How can an antibody grip a surface where acidic helices, exposed hydrophobic side chains and a loop rich in glycine and cysteine lie side by side? That is the problem posed by this 2Fe-2S ferredoxin-type domain-containing protein from Pseudomonadota. All structures and binding changes here come from computation, not from laboratory measurement.

Target sequence: MAKINYRLADGTDQVVDVPQGWSLMEGAVKNGLRGILADCGGACSCATCQVVIPDDWLARLSPASEEEEAMMEFAAEPQSGSRLSCQIPVTDAMDGMVVQLPKTQLI

Starting antibody Fv: VH: QVQLQQPGAELVKPGASVKLSCKASGYKFEFQKMHWVKQRPGHGLEWIGEIFPARGDTNYNEKIQKKATLTADKSSSTAFMQLSSLTSEDSAVYYCARLNNLPVMDVWGAGTTVTVSS VL: DILLTQSPAILSVSPGERVSFSCRASQSVKKKLHWYQQRTNGSPRLLIKYAKILNSGIPSRFSGSGSGTDFTLSINSVESEDIANYYCQQLASKPITFGSGTKLEIK

Computed backbone of the complex, before any changes:
């Protein structure tokens, strides 16, 4: 279990416990967070699961795969630290991690 | 190993309905969309629709007369497609295909052959 | 709807020859173009994802290229097990669409 702080676009935080081995997307969907669109739970425009990872946490994650990088070009306004939440497995080392949800997930 | 199991054949009469199943194993069923694709002889592959099992959200191909209703049962990891008011033009192979998180349809079932005849 | 036009409908080649399959989209799909093989009585098998990325377990004689509207699947030395229909598929826009297919025959 890790406590993940999902920071919504409006600035509010939702802290949820996410089991190790679940993705950040799975944690959000299971806990009813609507800032990550379920359409990216495998959507055609999968960039709908985009999150922004703060720099201090980003450096501790595995790099994006070739497939994730190719998919990111379709994200709505990708930023420094943008990742696909479905591609980031939660580990116990991520306890207290902040995950920023963007205002829009669509291009 | 991700697998999608479909029954091999269904024989139905015109005007009837059939409910096709797609049993998934080897992944978290509720978090990946399931797609359905029709293949008639000589007509290639035609997308029918999709379902997100975690929430039950569906999207259908709006360019086709709607014959299909998609449902999912999370407890049995099974997706369903009900086809209604069947005609001979609905005779086809119907595939389920998992959309992974990239996304891409990376795993397909073996298909169910639906034959509509009197 | 994005129309995918595959040409030619039938390719007939000798074993060991190089073969190329063409897929043209009616509007840009960027790199969201995937290739499938379907053998007689088989289900579709993913070959190439995102125009050029070889799927796991696919022989290296298969390759893909293209972006936007013009895409190519190639087999650099055709083998007898490559007898099949080949389909392109776009995931850029719903409805999801497939090309009409190209049948590969071995002389």
């Amino acid at each position: 279990m890790a406590k993940i702080n999902y920071r919504l676009a409006d600035g509010t935080d939702q802290v949820v416990d996410v089991p190790q081995g679940w993705s950040l997307m799975e944690g959000a969907v299971k806990n009813g967070l609507r800032g990550i669109l379920a359409d990216c739970g495998g959507a055609c425009s999968c960039a709908t699961c985009q999150v922004v990872i703060p720099d201090d946490w980003l450096a501790r994650l595995s790099p994006a795969s070739e497939e994730e990088e190719a998919m990111m070009e379709f994200a709505a306004e990708p930023q420094s630290g943008s990742r696909l939440s479905c591609q980031i497995p939660v580990t116990d080392a991520m306890d207290g991690m902040v995950v920023q949800l963007p205002k829009t997930q669509l291009i | 190993q991700v697998q999608l199991q479909q029954p091999g054949a269904e024989l139905v009469k015109p005007g009837a309905s059939v409910k096709l199943s797609c049993k998934a194993s080897g992944y978290k069923f509720e978090f990946q969309k399931m797609h359905w694709v029709k293949q008639r002889p000589g007509h290639g592959l035609e997308w029918i629709g999709e379902i997100f099992p975690a929430r039950g959200d569906t999207n259908y191909n709006e360019k086709i007369q709607k014959k299909a209703t998609l449902t999912a049962d999370k407890s049995s990891s099974t997706a369903f497609m009900q086809l209604s008011s069947l005609t001979s033009e609905d005779s086809a192979v119907y595939y389920c295909a998992r959309l992974n998180n990239l996304p891409v349809m990376d795993v397909w079932g073996a298909g169910t052959t639906v034959t509509v005849s009197s | 709807d994005i129309l995918l036009t595959q040409s030619p409908a039938i390719l007939s080649v000798s074993p060991g020859e190089r073969v190329s399959f063409s897929c043209r989209a009616s509007q840009s799909v960027k790199k969201k173009l995937h290739w499938y093989q379907q053998r007689t009585n088989g289900s579709p098998r993913l070959l190439i994802k995102y125009a050029k990325i070889l799927n796991s377990g696919i022989p290296s004689r298969f390759s893909g290229s293209g972006s936007g509207t013009d895409f190519t699947l190639s087999i650099n030395s055709v083998e007898s097990e490559d007898i099949a229909n080949y389909y392109c598929q776009q995931l850029a826009s719903k409805p999801i669409t497939f090309g009409s297919g190209t049948k590969l025959e071995i002389k």

H: and L: mark the binder's heavy and light chains, each numbered sequentially. Residues without a prefix belong to the target.

Q: Rank L:lysine 32 to arginine, in CDR-L1, against the starting design. Which is predicted to bind more strongly?

A: The candidate appears stronger and becomes the running best. The starting design has no reliable modelled position on the target, whereas L:Arg32 hydrogen-bonds to the Ser45 backbone and lies against Met71 and Phe74. Arginine's broad, flat tip may suit a spot that mixes polar backbone with hydrophobic side chains.

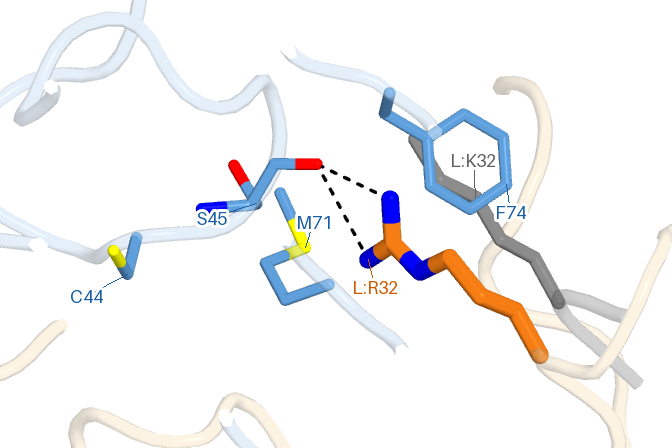
L:lysine 32 to arginine near Ser45, Met71 and Phe74, with the old side chain gray, the new one orange and target residues blue. Here and below, any dashes link polar atoms that lie close in one sampled model; the text follows the consensus of the predictions, so the two can differ.

Q: Suppose someone swaps in H:lysine 28 to arginine and H:arginine 55 to tyrosine. Is that a predicted upgrade?

A: Yes, a large one, and both are carried forward. In CDR-H1, H:Arg28 keeps lysine's Glu26 salt bridge and Trp22 contact, adding a hydrogen bond to the Gly21 backbone. In CDR-H2, H:Arg55 bonds to the Leu37 backbone but sits near the equally positive Arg34. Tyrosine instead bonds to the Val29 backbone and rests on Val29, Arg34 and Leu37, while H:Asp57 gains a salt bridge with Arg34. Relieving repulsion and covering hydrophobic surface plausibly help, though the substitutions share the credit.

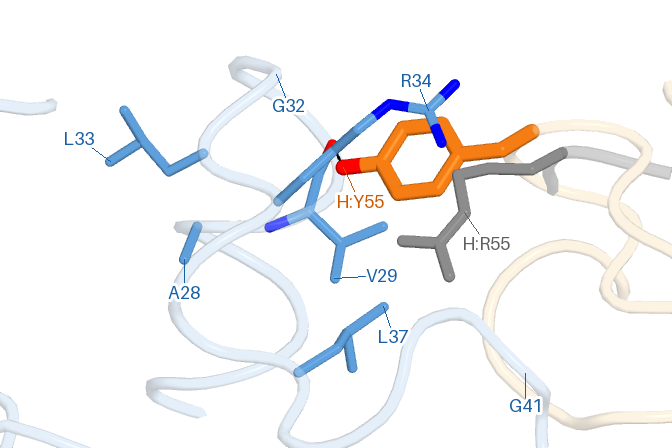
H:arginine 55 to tyrosine near Val29, Arg34 and Leu37.

Q: Do H:phenylalanine 31 to leucine and L:valine 29 to isoleucine strengthen the modelled hold?

A: No, predicted binding weakens, so neither is kept. H:Phe31 in CDR-H1 spans Trp22, Glu26, Val29 and Lys30. The smaller leucine misses Lys30, and H:Arg28 loses its bond to Gly21. L:29 in CDR-L1 only grazes Phe74 either way, which makes the lost ring the likelier, though unproven, cause.

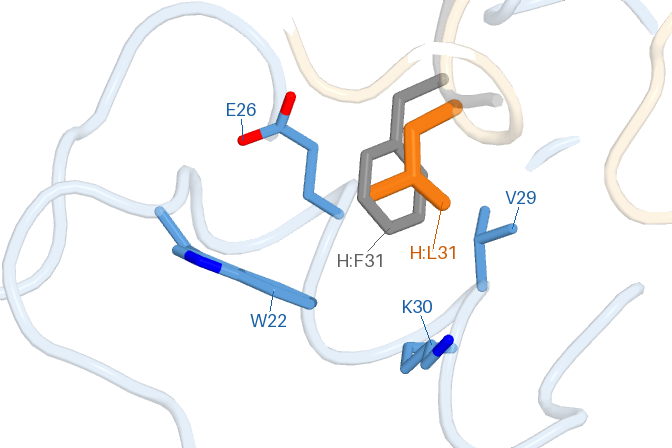
H:phenylalanine 31 to leucine near Trp22, Glu26, Val29 and Lys30.

Q: Rank L:lysine 31 to arginine plus L:lysine 94 to methionine against the running best. Which is expected to bind more strongly?

A: Neither; they look equivalent, and the running best stays. In CDR-L1, L:31 trades a salt bridge with Glu73 for one with Glu66. In CDR-L3, methionine touches Cys44 as lysine does. Both look like even exchanges.

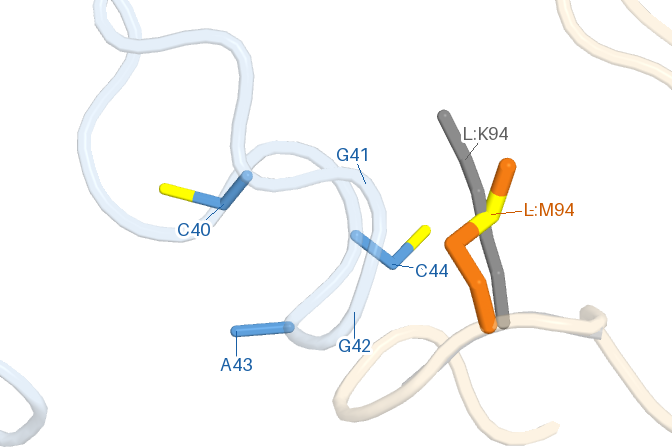
L:lysine 94 to methionine near Gly42, Ala43 and Cys44.

Q: Would swapping in H:asparagine 59 to threonine be an upgrade for predicted binding?

A: No, more of a wash, and it is set aside. Neither side chain makes lasting contact with the target from this CDR-H2 position. A hydrogen bond from the H:Asn101 backbone to Gln87 disappears without evident cost.

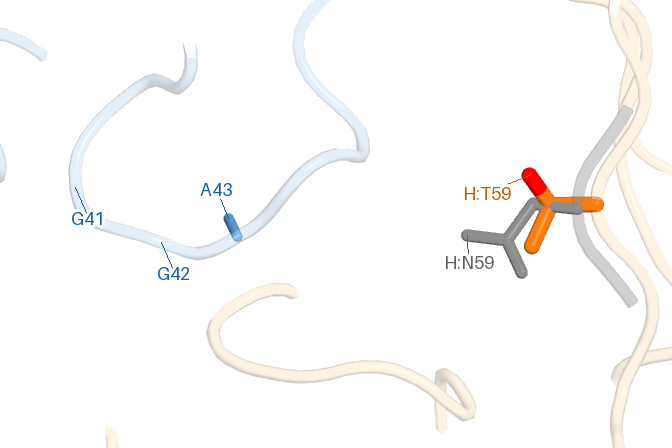
H:asparagine 59 to threonine, with Gly41, Gly42 and Ala43.

Q: Do L:arginine 32 to methionine and L:leucine 91 to glycine tighten the computed grip?

A: Yes, predicted binding strengthens, and this becomes the running best. By now L:Arg32 rests only on Phe74, whereas methionine reaches Cys44, Met71 and Phe74. In CDR-L3, glycine replaces leucine's side-chain contact with Cys44 by a backbone-to-backbone hydrogen bond. CDR-H3 also gains contacts, H:Leu102 with Glu68 and Gln87, and H:Pro103 with Cys44. Flexible, nonpolar methionine seems to suit this patch, and glycine may let the backbones approach, but their effects cannot be separated.

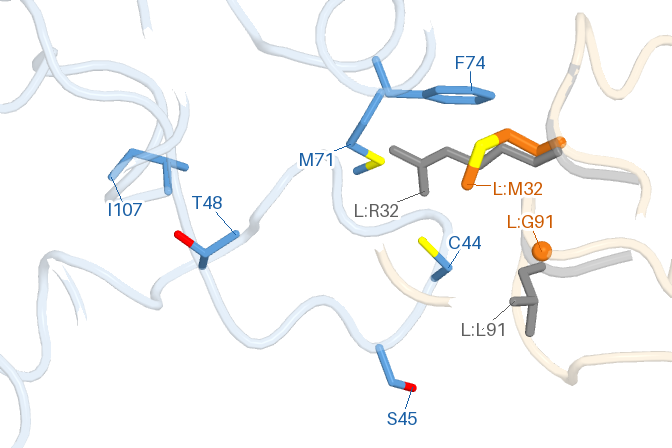
L:arginine 32 to methionine and L:leucine 91 to glycine near Cys44, Met71 and Phe74.

Q: Rank H:phenylalanine 31 to tryptophan plus L:tyrosine 50 to serine against the running best. Which do the predictions prefer?

A: The running best, by a wide margin, so both are dropped. H:Phe31 covers the patch around Trp22 and Val29, and L:Tyr50 in CDR-L2 lies on Glu67 and Ala70. The candidate has no dependable placement, so its contacts cannot be read. Tryptophan may be too bulky, serine too small, or both.

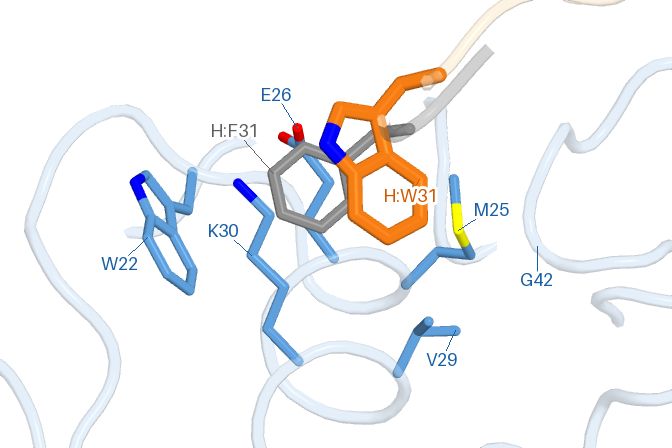
H:phenylalanine 31 to tryptophan near Trp22, Glu26, Val29 and Lys30.

Q: Suppose H:tyrosine 55 to glutamate goes in. Would predicted binding improve?

A: No, it is a downgrade and is discarded. Glutamate forms a salt bridge with Arg34 but gives up tyrosine's backbone bond to Val29 and its packing against Val29 and Leu37. H:Phe52 loses Leu37 too. Matching the charge apparently cannot repay the loss of the ring.

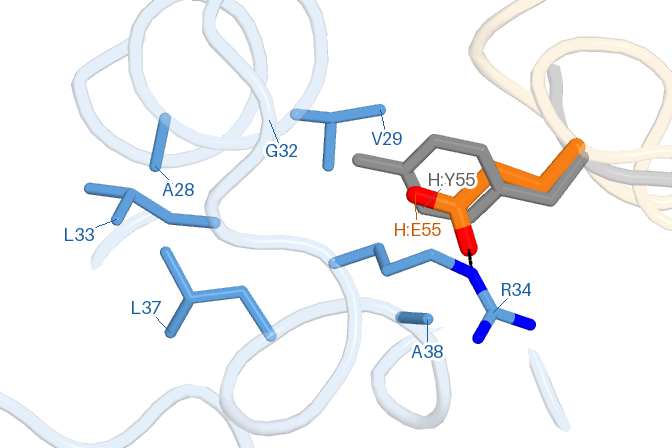
H:tyrosine 55 to glutamate near Val29, Arg34 and Leu37.

Q: Does H:alanine 54 to proline strengthen the binder's modelled hold?

A: No, binding is predicted to weaken, and alanine stays. Proline turns a glancing contact with Val29 into real packing, while CDR-H3 gains Met71 contact and loses some with Glu68 and Cys46. These shifts do not clearly explain the result; proline's rigid backbone may sit poorly in CDR-H2.

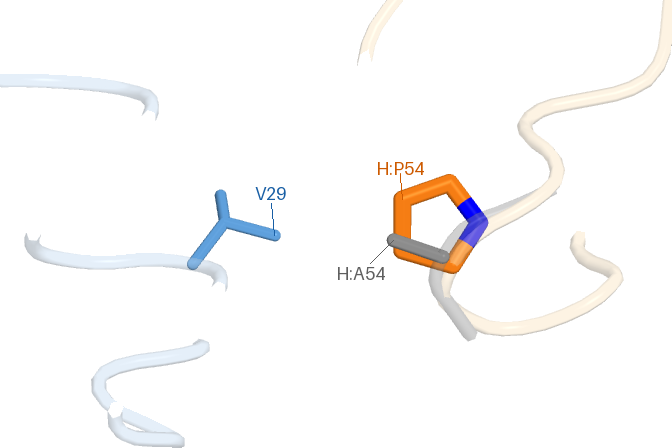
H:alanine 54 to proline beside Val29.

Q: Rank H:phenylalanine 52 to serine plus H:aspartate 57 to asparagine against the running best. Which should bind more strongly in the model?

A: The running best appears far stronger and is retained. H:Phe52 nestles against Val29, Leu37 and Ala47; serine instead touches Gly41 and hydrogen-bonds to the Cys40 backbone. Neutral asparagine forfeits the Arg34 salt bridge, and H:Tyr55 loses its bond to Val29. CDR-H2 seems to depend on this network, though neither substitution can be blamed alone.

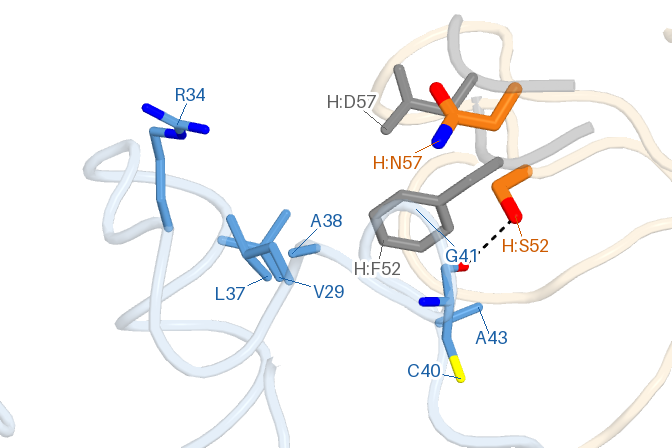
H:phenylalanine 52 to serine and H:aspartate 57 to asparagine near Val29, Arg34, Leu37 and Cys40.

Q: If someone swaps in H:glutamate 50 to phenylalanine, is that an expected upgrade?

A: No, predicted binding is about level, so glutamate remains. It has no consistent target contact from this CDR-H2 position, and phenylalanine merely brushes Gly42. A ring probably offers little without a surface to cover.

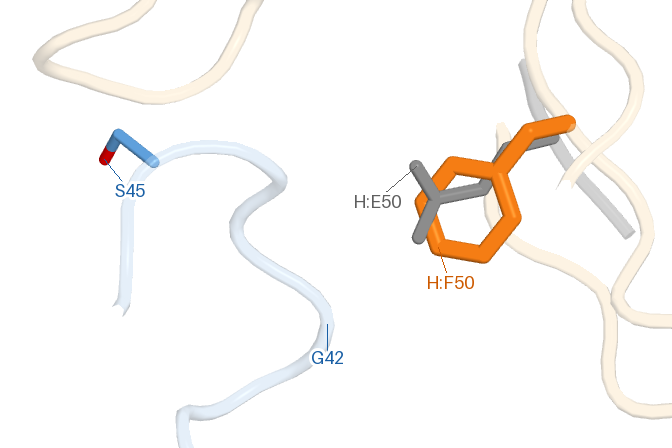
H:glutamate 50 to phenylalanine, with Gly42 and Ser45.

Q: Does H:arginine 28 to glycine strengthen predicted binding?

A: No, it gets weaker, and arginine is kept. Glycine loses the Glu26 salt bridge, the Trp22 packing and the Gly21 hydrogen bond. Because it changes alone, this supports a real contribution from the long, positive side chain.

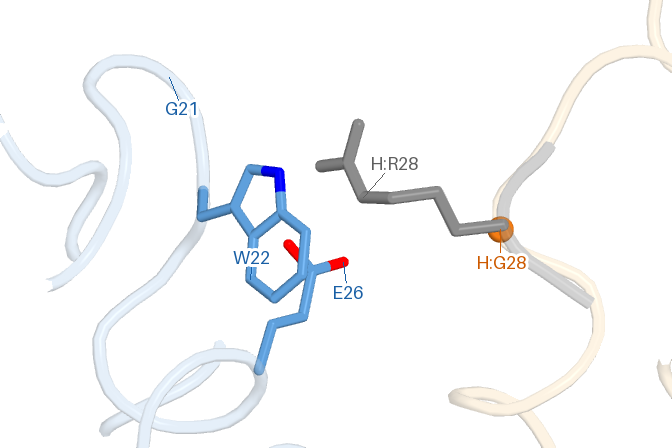
H:arginine 28 to glycine near Gly21, Trp22 and Glu26.

Q: Rank H:tyrosine 55 to lysine plus H:asparagine 101 to valine against the running best. Which is computed to bind more strongly?

A: The running best, so the candidate is dropped. Lysine bonds to the Leu37 backbone, as arginine does there, but loses tyrosine's packing, and the salt bridge from H:Asp57 to Arg34 disappears. In CDR-H3, valine touches Cys86 just as asparagine does. Suspicion therefore falls mainly on replacing the ring with a positive charge near Arg34.

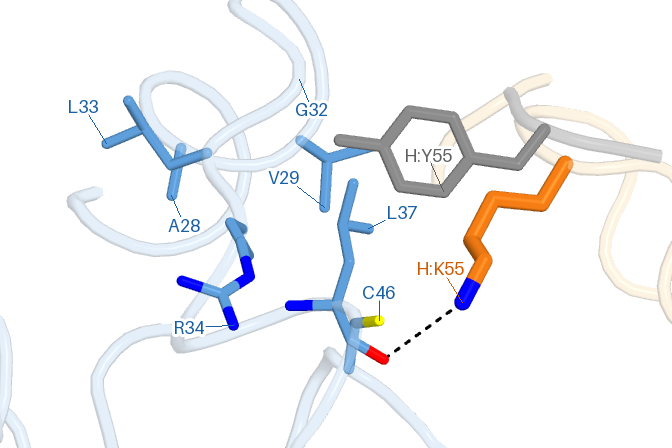
H:tyrosine 55 to lysine near Val29, Arg34 and Leu37.

Q: Suppose H:proline 103 to alanine is swapped in. Is that an upgrade in the model?

A: No, roughly a draw, and proline stays. Alanine keeps the Cys46 contact but loses Cys44 and Met71, suggesting that those contacts from this CDR-H3 position add little.

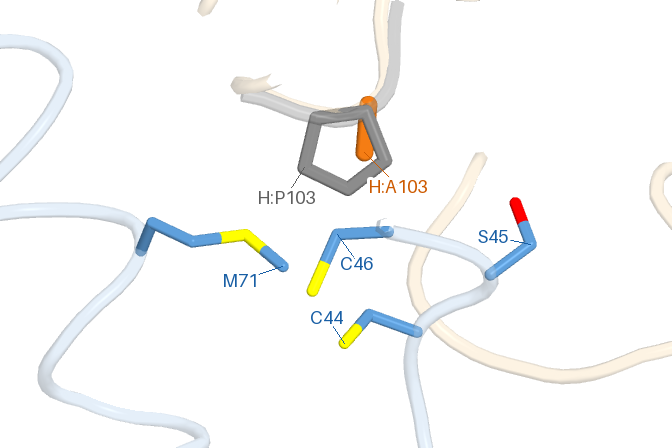
H:proline 103 to alanine near Cys44, Cys46 and Met71.

Q: Do H:tyrosine 55 to tryptophan and L:leucine 33 to phenylalanine strengthen the predicted hold?

A: No, it stays roughly where it is, and neither is adopted. Tryptophan preserves tyrosine's Val29 hydrogen bond and packing, adding contact with the target's Leu33. The binder's L:33, in CDR-L1, makes no persistent target contact either way. H:55 appears to accept either hydrogen-bonding aromatic.

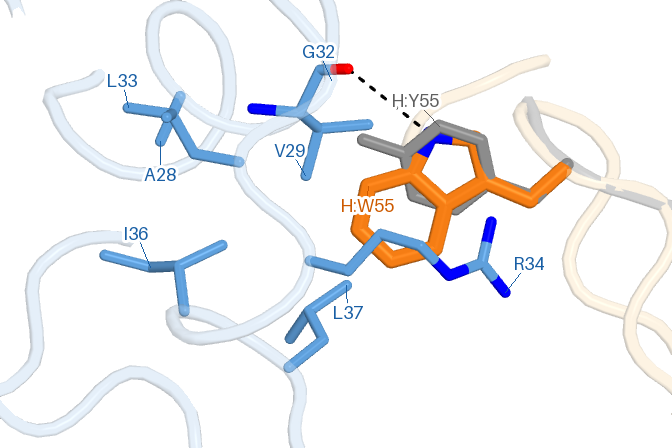
H:tyrosine 55 to tryptophan near Val29, Leu33, Arg34 and Leu37.

The overall best carries H:Arg28, H:Tyr55, L:Met32 and L:Gly91. It has a confidently modelled interface and is predicted to bind far better than the start.

Its sequence: VH: QVQLQQPGAELVKPGASVKLSCKASGYRFEFQKMHWVKQRPGHGLEWIGEIFPAYGDTNYNEKIQKKATLTADKSSSTAFMQLSSLTSEDSAVYYCARLNNLPVMDVWGAGTTVTVSS VL: DILLTQSPAILSVSPGERVSFSCRASQSVKKMLHWYQQRTNGSPRLLIKYAKILNSGIPSRFSGSGSGTDFTLSINSVESEDIANYYCQQGASKPITFGSGTKLEIK

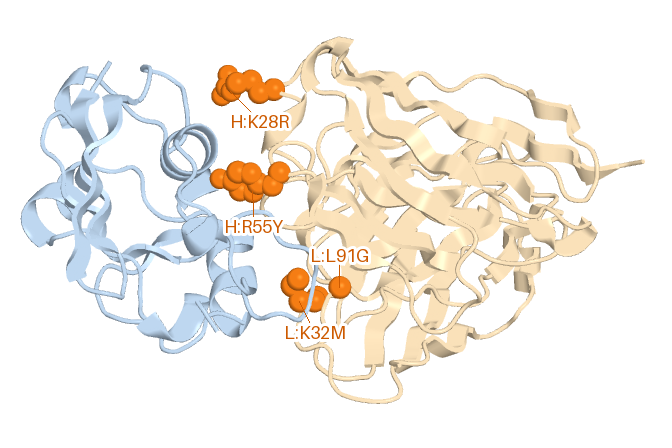
The whole final complex, with the target pale blue, the binder pale orange and side chains that differ from the start as orange spheres.

Q: What does this target want from a binder?

A: The predictions favor aromatic coverage around Val29: phenylalanine at H:31 and H:52, and tyrosine or tryptophan at H:55 to pack while bonding to the backbone. Matched charges flank this patch, with H:Arg28 facing Glu26 and H:Asp57 facing Arg34. On the light chain, they favor flexible, nonpolar L:Met32 against Cys44, Met71 and Phe74, together with L:Gly91 bonding to the Cys44 backbone, while L:Tyr50 covers Glu67 and Ala70. Support for H:31, H:52, H:57 and these light-chain positions comes from paired substitutions and is less certain.

The predictions argue against either charge at H:55, proline at H:54, removing the H:28 side chain, and combinations that shrink the contacting rings. Substitutions at positions with little target contact, such as H:50 and H:59, bring no predicted gain.